# Changing a minibinder against a bacterial oxidoreductase

The target, a bacterial oxidoreductase: MGDDAGRRPRPLIERKQAFAERQAARGEGVFDGRAPLGSGPPNRHGLPRLPVGQREVKTWPVLDLGDTPDIPTEQWQLTVDGLCEAPRTYSWEEFMELPQTLDVSDFHCVTTWSRMDNHWVGVRFSDIADRARPLAEARFVLVEASDIAPGTRTPYTTNLPIEEVMLPDVLLVHSWEGKPLPREHGGPVRMITPQLYAWKGAKWIKRITFSAVDRPGFWEVRGYSNTAYPWFDDRFSRR

The starting binder: MSEDDKHRLRFLWNEETEQFEVIQLNPEAPSLFLQTIARFREEFGNGVVESTRPDGSKVITYPPKPKF

The predicted pose of the binder on its target:
């Protein structure tokens, strides 16, 4: 009986197991041999609730690059392409027909603040990925947004290993605290990555590309870390 | 101004100087801005420069670290 699991997209159960193994490795300090740093009681993944170097805030501060696109839902689209068997562009209506998830998670900004217990509604990234059927060679996910960083004339981009985006906490969200996601926070849809610094969760998301090659995005090419892991104070590139 | 707007930070990239400019859009909420400055001084040292615009807004500038 042959096993060719390495030649096809991973089943959801295997991705959940990989998530558990990654969380355990981070909790045991396997990442660079260090234990996760922070304070407070453990979060739902066993990490200190407040990552090192963070201060809890009760508001949701706005960070932007000077551009806040105004995208009516009737004009919004999400393109999913690259190394996958079923590329697709979703309209707003098609996106809203996908399974909708309500989840509560923390938001960690690289500029030293965290907002706890955000109530999201949206689509799990893994539900989109499972429908796209990424190829085994798709090791990375490249994300593009609608905002244009001043002085660059290019859309905002960021990048993640596929294993990070498949975590069940990673959502494309359209609602926050029972209301539509505000424009300045990425409405109508943003990605959230609660296990990483928040810049990895692109506001105004418009494209997801499965790739064999990692392509660092806007912040990553400008001195921010490629990995963005809050519990190791992993904000900036090392020399 | 909403409560969320009180803490707004804007990051601008200056292609000519190759520096970020971080602007505190609300001077009445200084603690977040001061916390950000302190962390960035740990990382960039004397490369972090503070200034105040004529409209009263606070700005820091800093170069990004080069990548290998």
């Amino acid at each position: 009986m042959g096993d060719d699991a390495g030649r096809r997209p991973r089943p959801l159960i295997e991705r959940k197991q990989a998530f558990a193994e990654r969380q355990a490795a981070r909790g045991e300090g396997v990442f660079d041999g260090r234990a996760p740093l922070g304070s407070g009681p453990p979060n739902r993944h066993g990490l200190p609730r407040l990552p090192v170097g963070q201060r809890e805030v009760k508001t949701w501060p706005v960070l932007d690059l000077g551009d806040t696109p105004d995208i009516p839902t009737e004009q919004w689209q999400l393109t999913v392409d690259g190394l996958c068997e079923a590329p697709r562009t979703y309209s707003w209506e098609e996106f809203m027909e996908l399974p909708q998830t309500l989840d509560v998670s923390d938001f960690h900004c690289v500029t030293t603040w965290s907002r706890m217990d955000n109530h999201w509604v949206g689509v799990r990234f893994s539900d989109i990925a499972d429908r796209a059927r990424p190829l085994a060679e798709a090791r990375f996910v490249l994300v593009e947004a609608s905002d244009i960083a001043p002085g660059t004339r290019t859309p905002y981009t960021t990048n993640l290993p596929i294993e990070e985006v498949m975590l069940p906490d990673v959502l494309l969200v359209h609602s926050w605290e029972g209301k539509p996601l505000p424009r300045e926070h990425g409405g109508p849809v943003r990605m959230i990555t609660p296990q990483l610094y928040a810049w990895k969760g692109a506001k105004w998301i418009k494209r997801i590309t499965f790739s064999a090659v990692d392509r660092p995005g806007f912040w990553e090419v400008r001195g921010y870390s490629n990995t963005a892991y809050p519990w190791f104070d992993d904000r900036f590139s090392r020399r | 101004m909403s409560e969320d707007d009180k803490h707004r930070l804007r990051f601008l990239w200056n292609e000519e100087t190759e520096q970020f400019e971080v602007i505190q859009l609300n001077p009445e909420a200084p603690s977040l801005f001061l916390q950000t400055i302190a962390r960035f001084r740990e990382e960039f040292g004397n490369g972090v420069v503070e200034s105040t615009r004529p409209d009263g807004s606070k700005v820091i500038t800093y170069p990004p670290k080069p990548k290998f």

All structures and binding outcomes here are computed predictions, not measurements.

## K to E at position 6, L to I at position 32

Problem: The starting binder has no reliable pose, so the contacts of its loop K6 and helical L32 are unknown. With E6 and I32, is it predicted to bind less well?

Solution: No, better, and this candidate becomes the working design. I32 rests against target V57, P61 and W113, while E6 makes no lasting contact. Branched I may suit that hydrophobic patch, though neither change is tested alone.

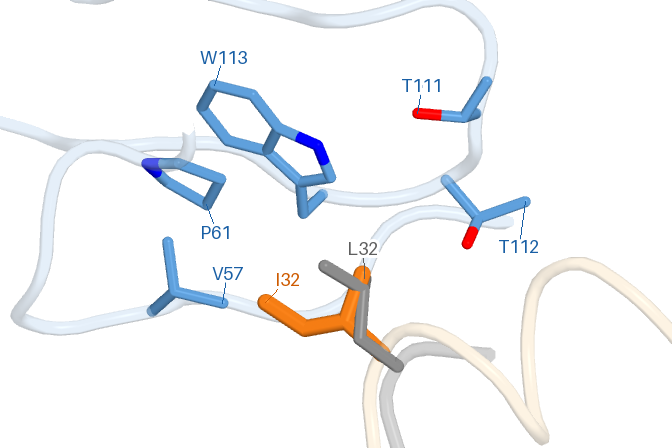
L to I at position 32 near target V57, P61 and W113, with the old side chain gray, the new orange and target residues blue. In every panel, a dashed line is a polar contact in that particular model; only those that persist from model to model count as bonds in the text.

## L to F at position 9, Q to R at position 35

Problem: Binder strand residue L9 pairs backbones with target V62, and helical Q35 hydrogen-bonds to target R55 and T112. State how these changes alter the predicted interaction.

Solution: It is greatly diminished, and the working design stays. No reliable pose emerges; repulsion between the new R and target R55 may contribute.

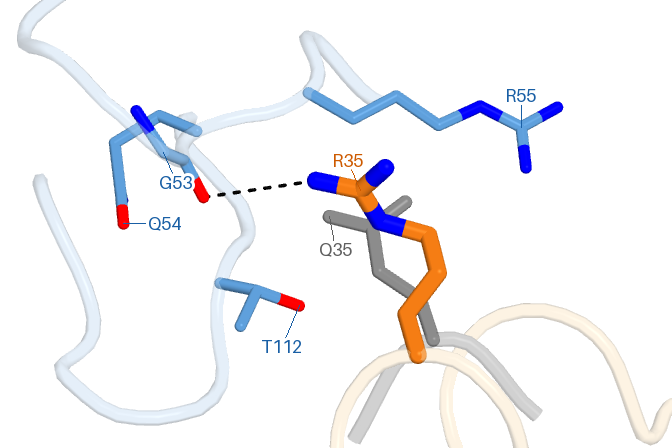
Q to R at position 35, near target R55 and T112.

## L to F at position 9, R to E at position 10

Problem: Binder L9 pairs with target V62, while neighboring R10 forms a salt bridge with target D64 and touches G66. Would you expect F9 and E10 to improve or spoil binding?

Solution: They spoil predicted binding and are dropped. The pose is uncertain, but E10 would plausibly turn attraction to target D64 into repulsion.

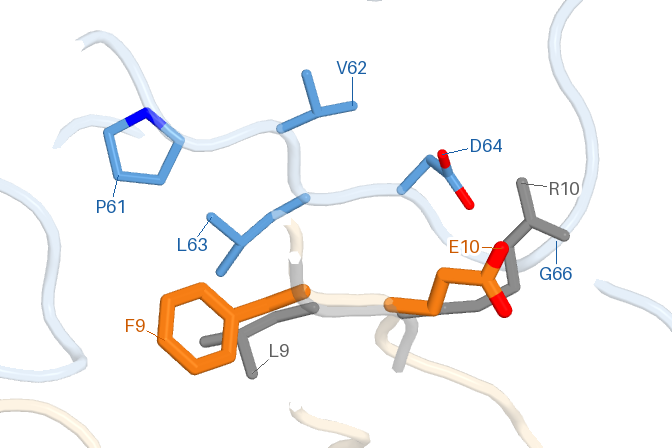
L to F at position 9 and R to E at position 10, near target V62, D64 and G66.

## F to Y at position 20, T to D at position 36

Problem: Binder F20, on the second strand, nestles among target F218, W219, R222 and Y224; helical T36 hydrogen-bonds to target T111's backbone. True or false: this candidate is predicted to bind less tightly.

Solution: True, so it is discarded. Without a dependable pose, the cost could lie with either the added hydroxyl or the added charge.

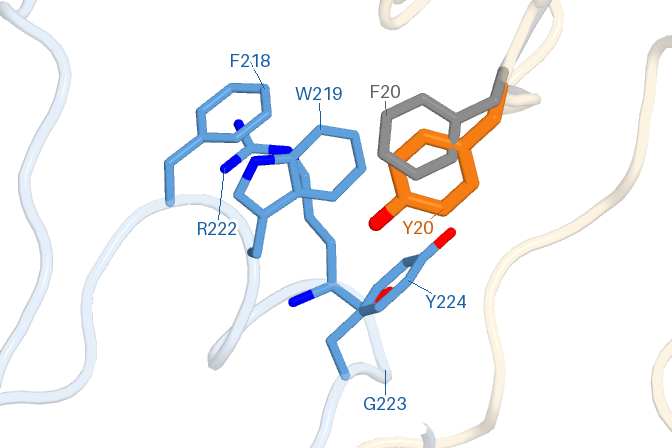
F to Y at position 20, overlaid on the earlier pose near target F218, W219 and Y224.

## R to H at position 10, E to I at position 43

Problem: Binder R10 bridges to target D64, and helical E43 leans on target F236. Is the candidate with H10 and I43 predicted to be the better binder?

Solution: No, worse, and the working design stands. No clear pose forms. Shorter, mostly neutral H probably cannot sustain the salt bridge, although I43 may also matter.

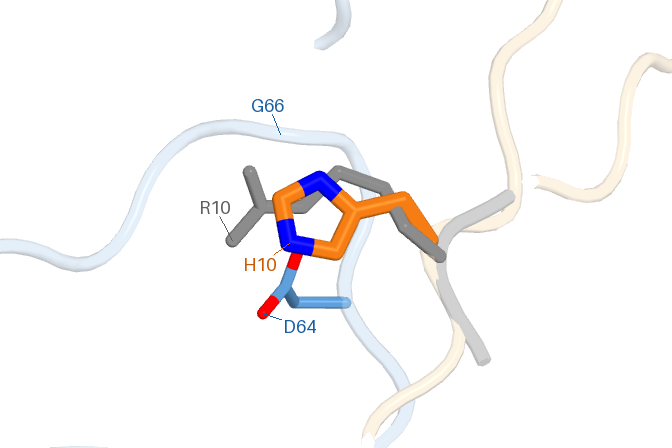
R to H at position 10, near target D64 and G66.

## F to L at position 40, K to R at position 58

Problem: The binder's helical F40 touches target F236; K58, on the fourth strand, has no regular partner. Is this candidate predicted to bind less well?

Solution: No, better, and both changes are kept. L40 still meets target F236, R58 stays free, and binder H7 gains a backbone hydrogen bond with target V62. Perhaps the smaller L lets the binder settle more comfortably.

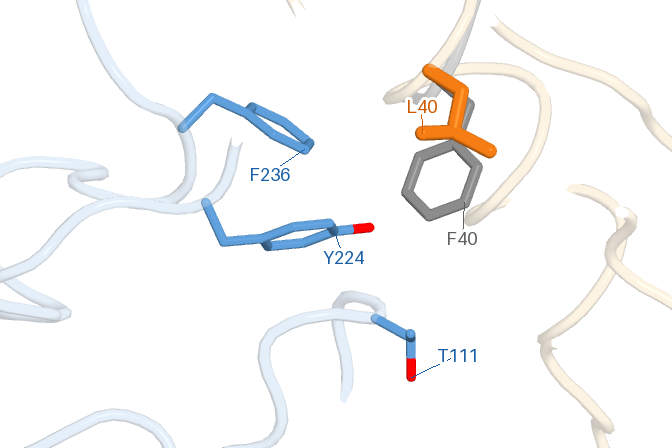
F to L at position 40, near target T111, Y224 and F236.

## S to K at position 57

Problem: Binder S57, on the fourth strand, makes no persistent target contact. State how K alters the predicted interaction.

Solution: It is enhanced, and K57 joins the working design despite making no lasting contact either. Binder F20 gains contact with target Y224, while binder R39 loses target F236. These shifts do not clearly explain the gain.

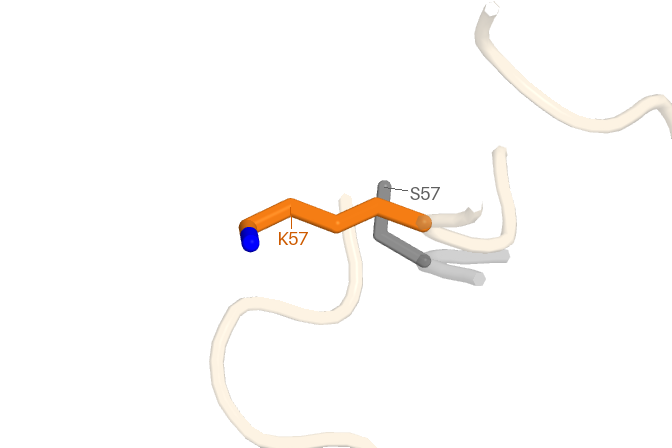
S to K at position 57, with no target residue close enough to draw.

## E to D at position 3, F to R at position 20

Problem: Binder loop residue E3 has no steady partner, whereas F20 sits among target F218, W219, R222 and Y224. Would you expect D3 and R20 to improve or spoil binding?

Solution: They badly spoil predicted binding and are dropped. No convincing pose remains, probably because flexible, charged R replaces a ring suited to this largely aromatic pocket.

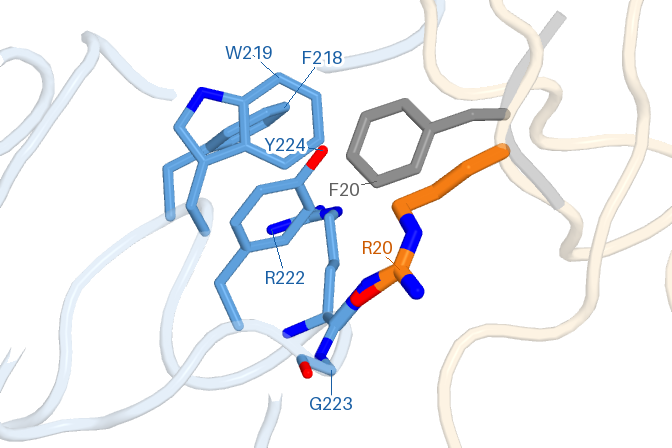
F to R at position 20, near target F218, W219, R222 and Y224.

## I to E at position 32, Q to R at position 35

Problem: On the binder's helix, I32 touches target W113 and Q35 hydrogen-bonds to target R55. True or false: this candidate is predicted to bind less tightly.

Solution: True, and it is set aside. E32 only grazes target R55 and V57, while R35 brings its positive charge near target R55. The pose shifts, with binder H7 and L9 losing backbone bonds and F11 gaining one. Lost hydrophobic packing and repulsion are plausible causes.

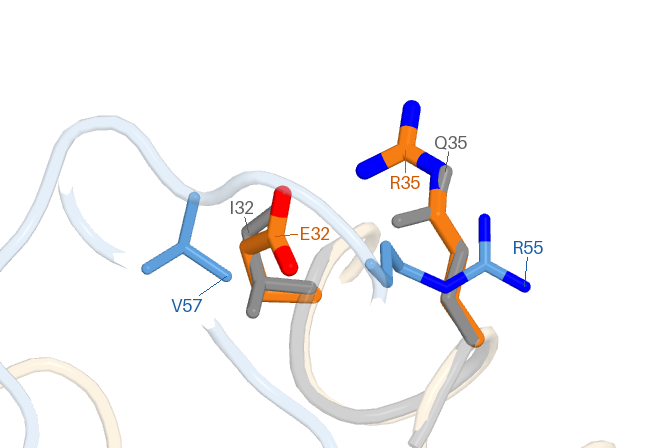
I to E at position 32 and Q to R at position 35 near target R55 and V57, with the old binder overlaid on the new pose.

## E to Y at position 3, F to E at position 20

Problem: Binder E3 lacks a stable contact, and F20 occupies the target's aromatic pocket. Is the candidate with Y3 and E20 predicted to be the better binder?

Solution: No, far worse, so neither change stays. The pose is unresolved; burying a carboxylate among rings is probably costly.

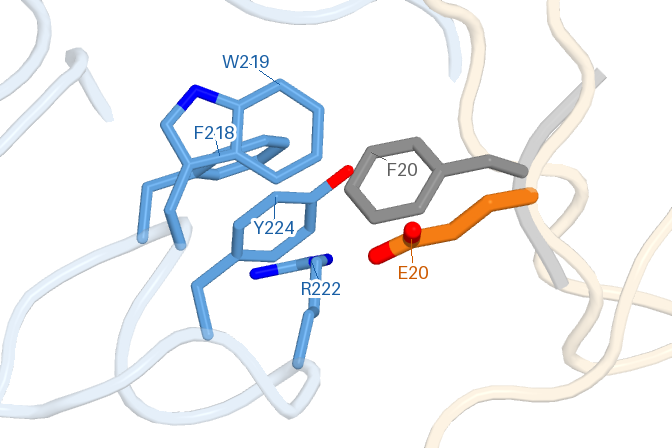
F to E at position 20, near target F218, W219, R222 and Y224.

## H to D at position 7, Q to G at position 35

Problem: Binder loop residue H7 touches target P61 and pairs backbones with V62; binder Q35 hydrogen-bonds to target R55. Is this candidate predicted to bind less well?

Solution: No, better, and it becomes the working design. D7 keeps the backbone bond, G35 just brushes target T112, and binder S31 gains a hydrogen bond to target R55. Removing the side chain at 35 may give R55 room to reach S31, though D7 could share the credit.

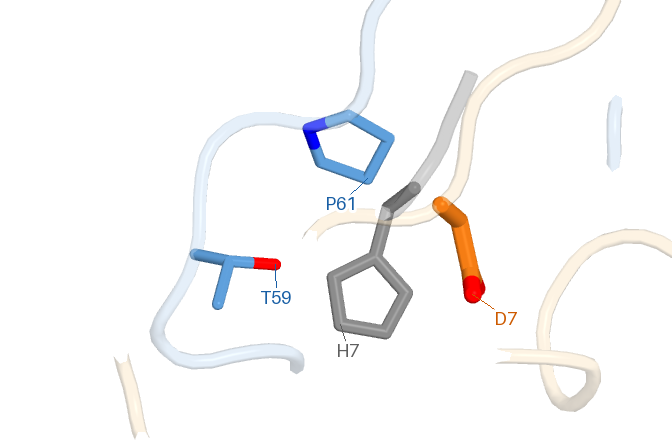
H to D at position 7, near target T59 and P61.

## F to E at position 20

Problem: Binder F20 still contacts target F218, W219, R222 and Y224. State how E alone alters the predicted interaction.

Solution: It is greatly diminished, so F20 stays. E20 touches target W219 and Y224 and hydrogen-bonds to the latter, but loses F218 and R222. This isolated change suggests that a hydrogen bond cannot repay the loss of the ring's packing.

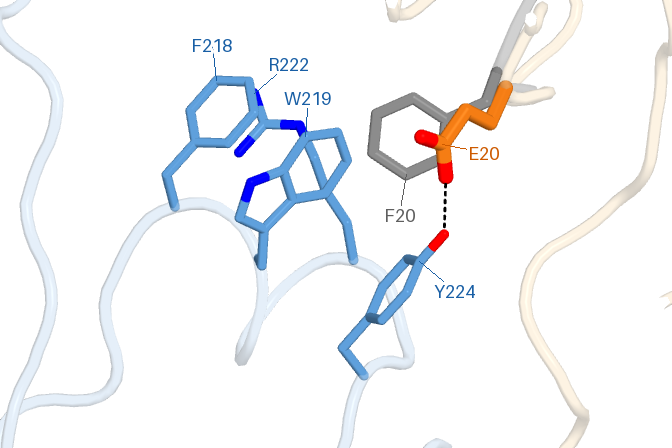
F to E at position 20, beside target F218, W219, R222 and Y224.

## D to A at position 7, L to Y at position 9

Problem: Binder D7 and L9 both pair backbones with target V62, and L9 also with target D64. Would you expect A7 and Y9 to improve or spoil binding?

Solution: They seem to do neither in the prediction, and the working design stays. The backbone bonds survive, A7 touches target P61, and Y9 touches target L63. Backbone pairing may explain the tolerance for different side chains.

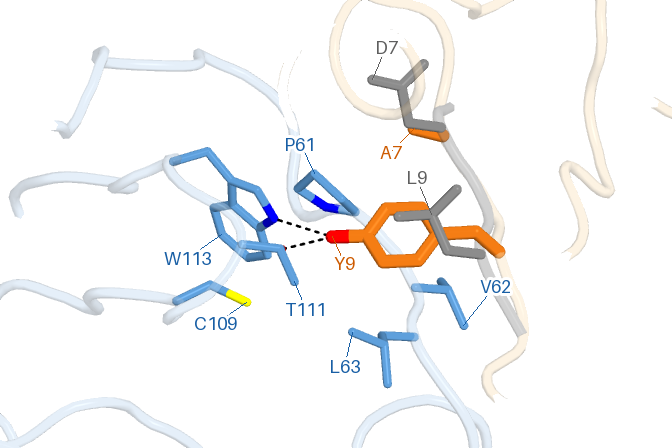
D to A at position 7 and L to Y at position 9, near target P61, V62 and L63.

## D to N at position 7, Y to R at position 62

Problem: Binder D7 pairs with target V62, and binder Y62, on the fourth strand, hydrogen-bonds to target Y224. True or false: this candidate is predicted to bind less tightly.

Solution: True, far less tightly, and it is dropped. No trustworthy pose appears. Since position 7 accommodates H, D and A, losing Y62 is the likelier cause.

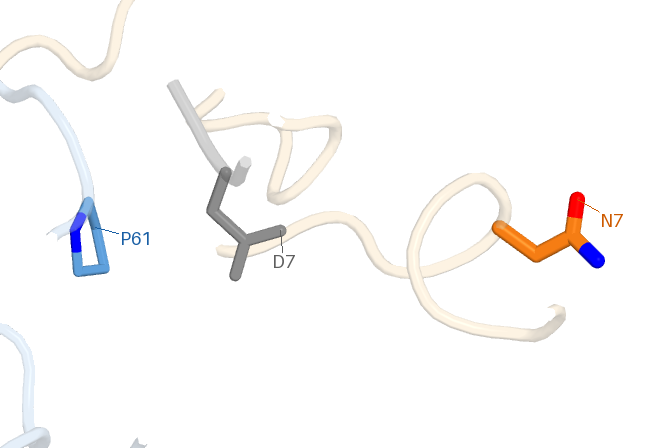
D to N at position 7, overlaid on the earlier pose near target P61.

## L to F at position 9, G to E at position 35

Problem: Binder L9 pairs with target V62 and D64, while G35 skims target T112. Is the candidate with F9 and E35 predicted to be the better binder?

Solution: No, far worse, and it is discarded. Yet F9 keeps the pairing and touches target L63, and E35 forms a salt bridge with target R55. Binder F20 loses contact with target Y224, but the contacts hardly explain so large a decline.

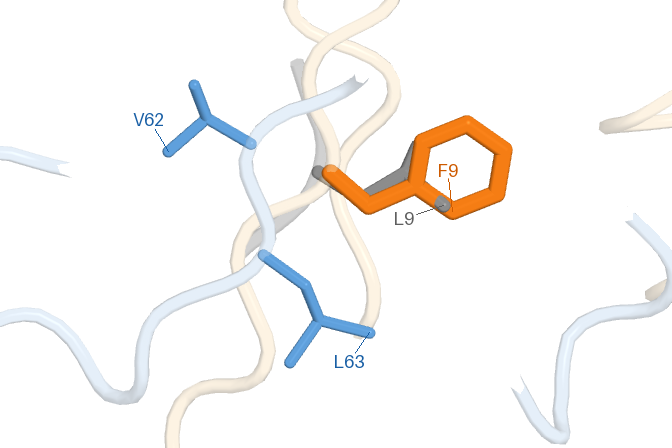
L to F at position 9, near target V62 and L63.

## L to Y at position 9, F to M at position 11

Problem: Binder L9 pairs with target V62 and D64. Along the same strand, F11 contacts target L63, T111 and W219 and pairs with D64. Is this candidate predicted to bind less well?

Solution: Yes, much less well, so neither change is kept. Y9 trades its backbone bonds for hydrogen bonds to target T111 and W113, while M11 loses T111. As Y9 is tolerated alongside A7, removing the F11 ring probably drives the loss.

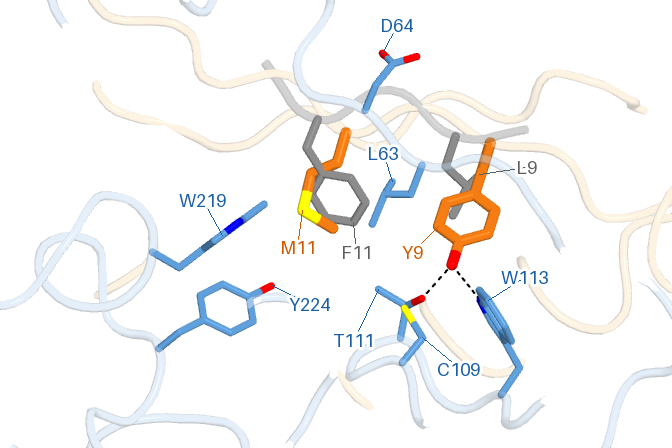
L to Y at position 9 and F to M at position 11, near target L63, T111, W113 and W219.

## L to M at position 12, F to Y at position 44

Problem: Binder strand residue L12 lightly brushes target L65 and G66; helical F44 rests on target F236. State how these changes alter the predicted interaction.

Solution: It is diminished, and the working design stands. M12 reaches target P150 and Y44 retains target F236, but binder F20 loses contact with target Y224. A disturbed aromatic pocket may be responsible.

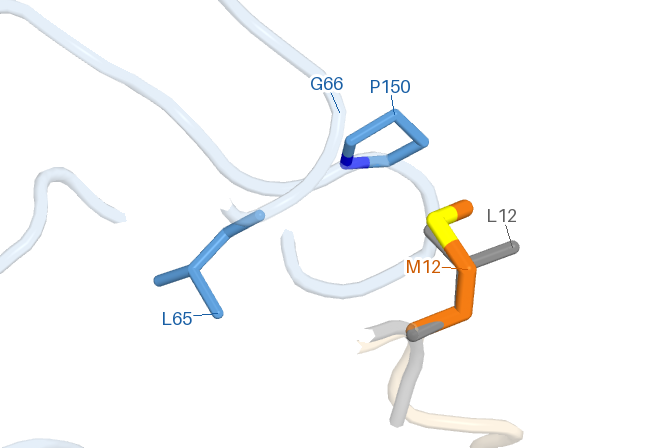
L to M at position 12, near target L65, G66 and P150.

## F to L at position 11, F to Y at position 20

Problem: Binder F11 and F20 both touch target W219, among other partners. Would you expect L11 and Y20 to improve or spoil binding?

Solution: They severely spoil predicted binding and are dropped. No credible pose remains, suggesting that even conservative changes can upset the packing around target W219.

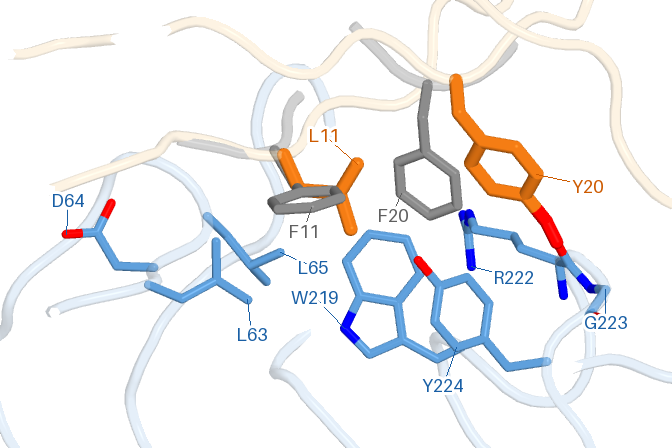
F to L at position 11 and F to Y at position 20, near target L63, W219 and Y224.

## The resulting design

The best design carries E6, D7, I32, G35, L40, K57 and R58. It has a confidently modelled interface and is predicted to bind far better than the start.

Its sequence: MSEDDEDRLRFLWNEETEQFEVIQLNPEAPSIFLGTIARLREEFGNGVVESTRPDGKRVITYPPKPKF

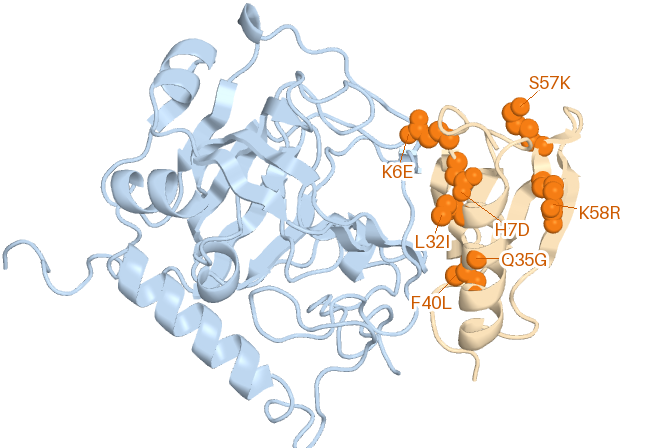
The final complex, with the target pale blue, the binder pale orange and side chains differing from the start as orange spheres.

## What this target wants

The predictions favor a binder whose backbone at positions 7, 9 and 11 pairs with target V62 and D64, reinforced by positive R10 opposite D64. They favor F at binder positions 11 and 20 around target W219, with the firmest evidence for F20, and binder Y62 hydrogen-bonding to target Y224.

On the binder's helix, they favor hydrophobic I32 against target P61 and W113, L40 and F44 against target F236, T36 against target T111, and tiny G35 with polar S31 near target R55.

They disfavor charge at binder position 20 and, judging from paired changes, charge at 32 or 35, F at 9, Y at 20, and replacing R10, F11 or Y62.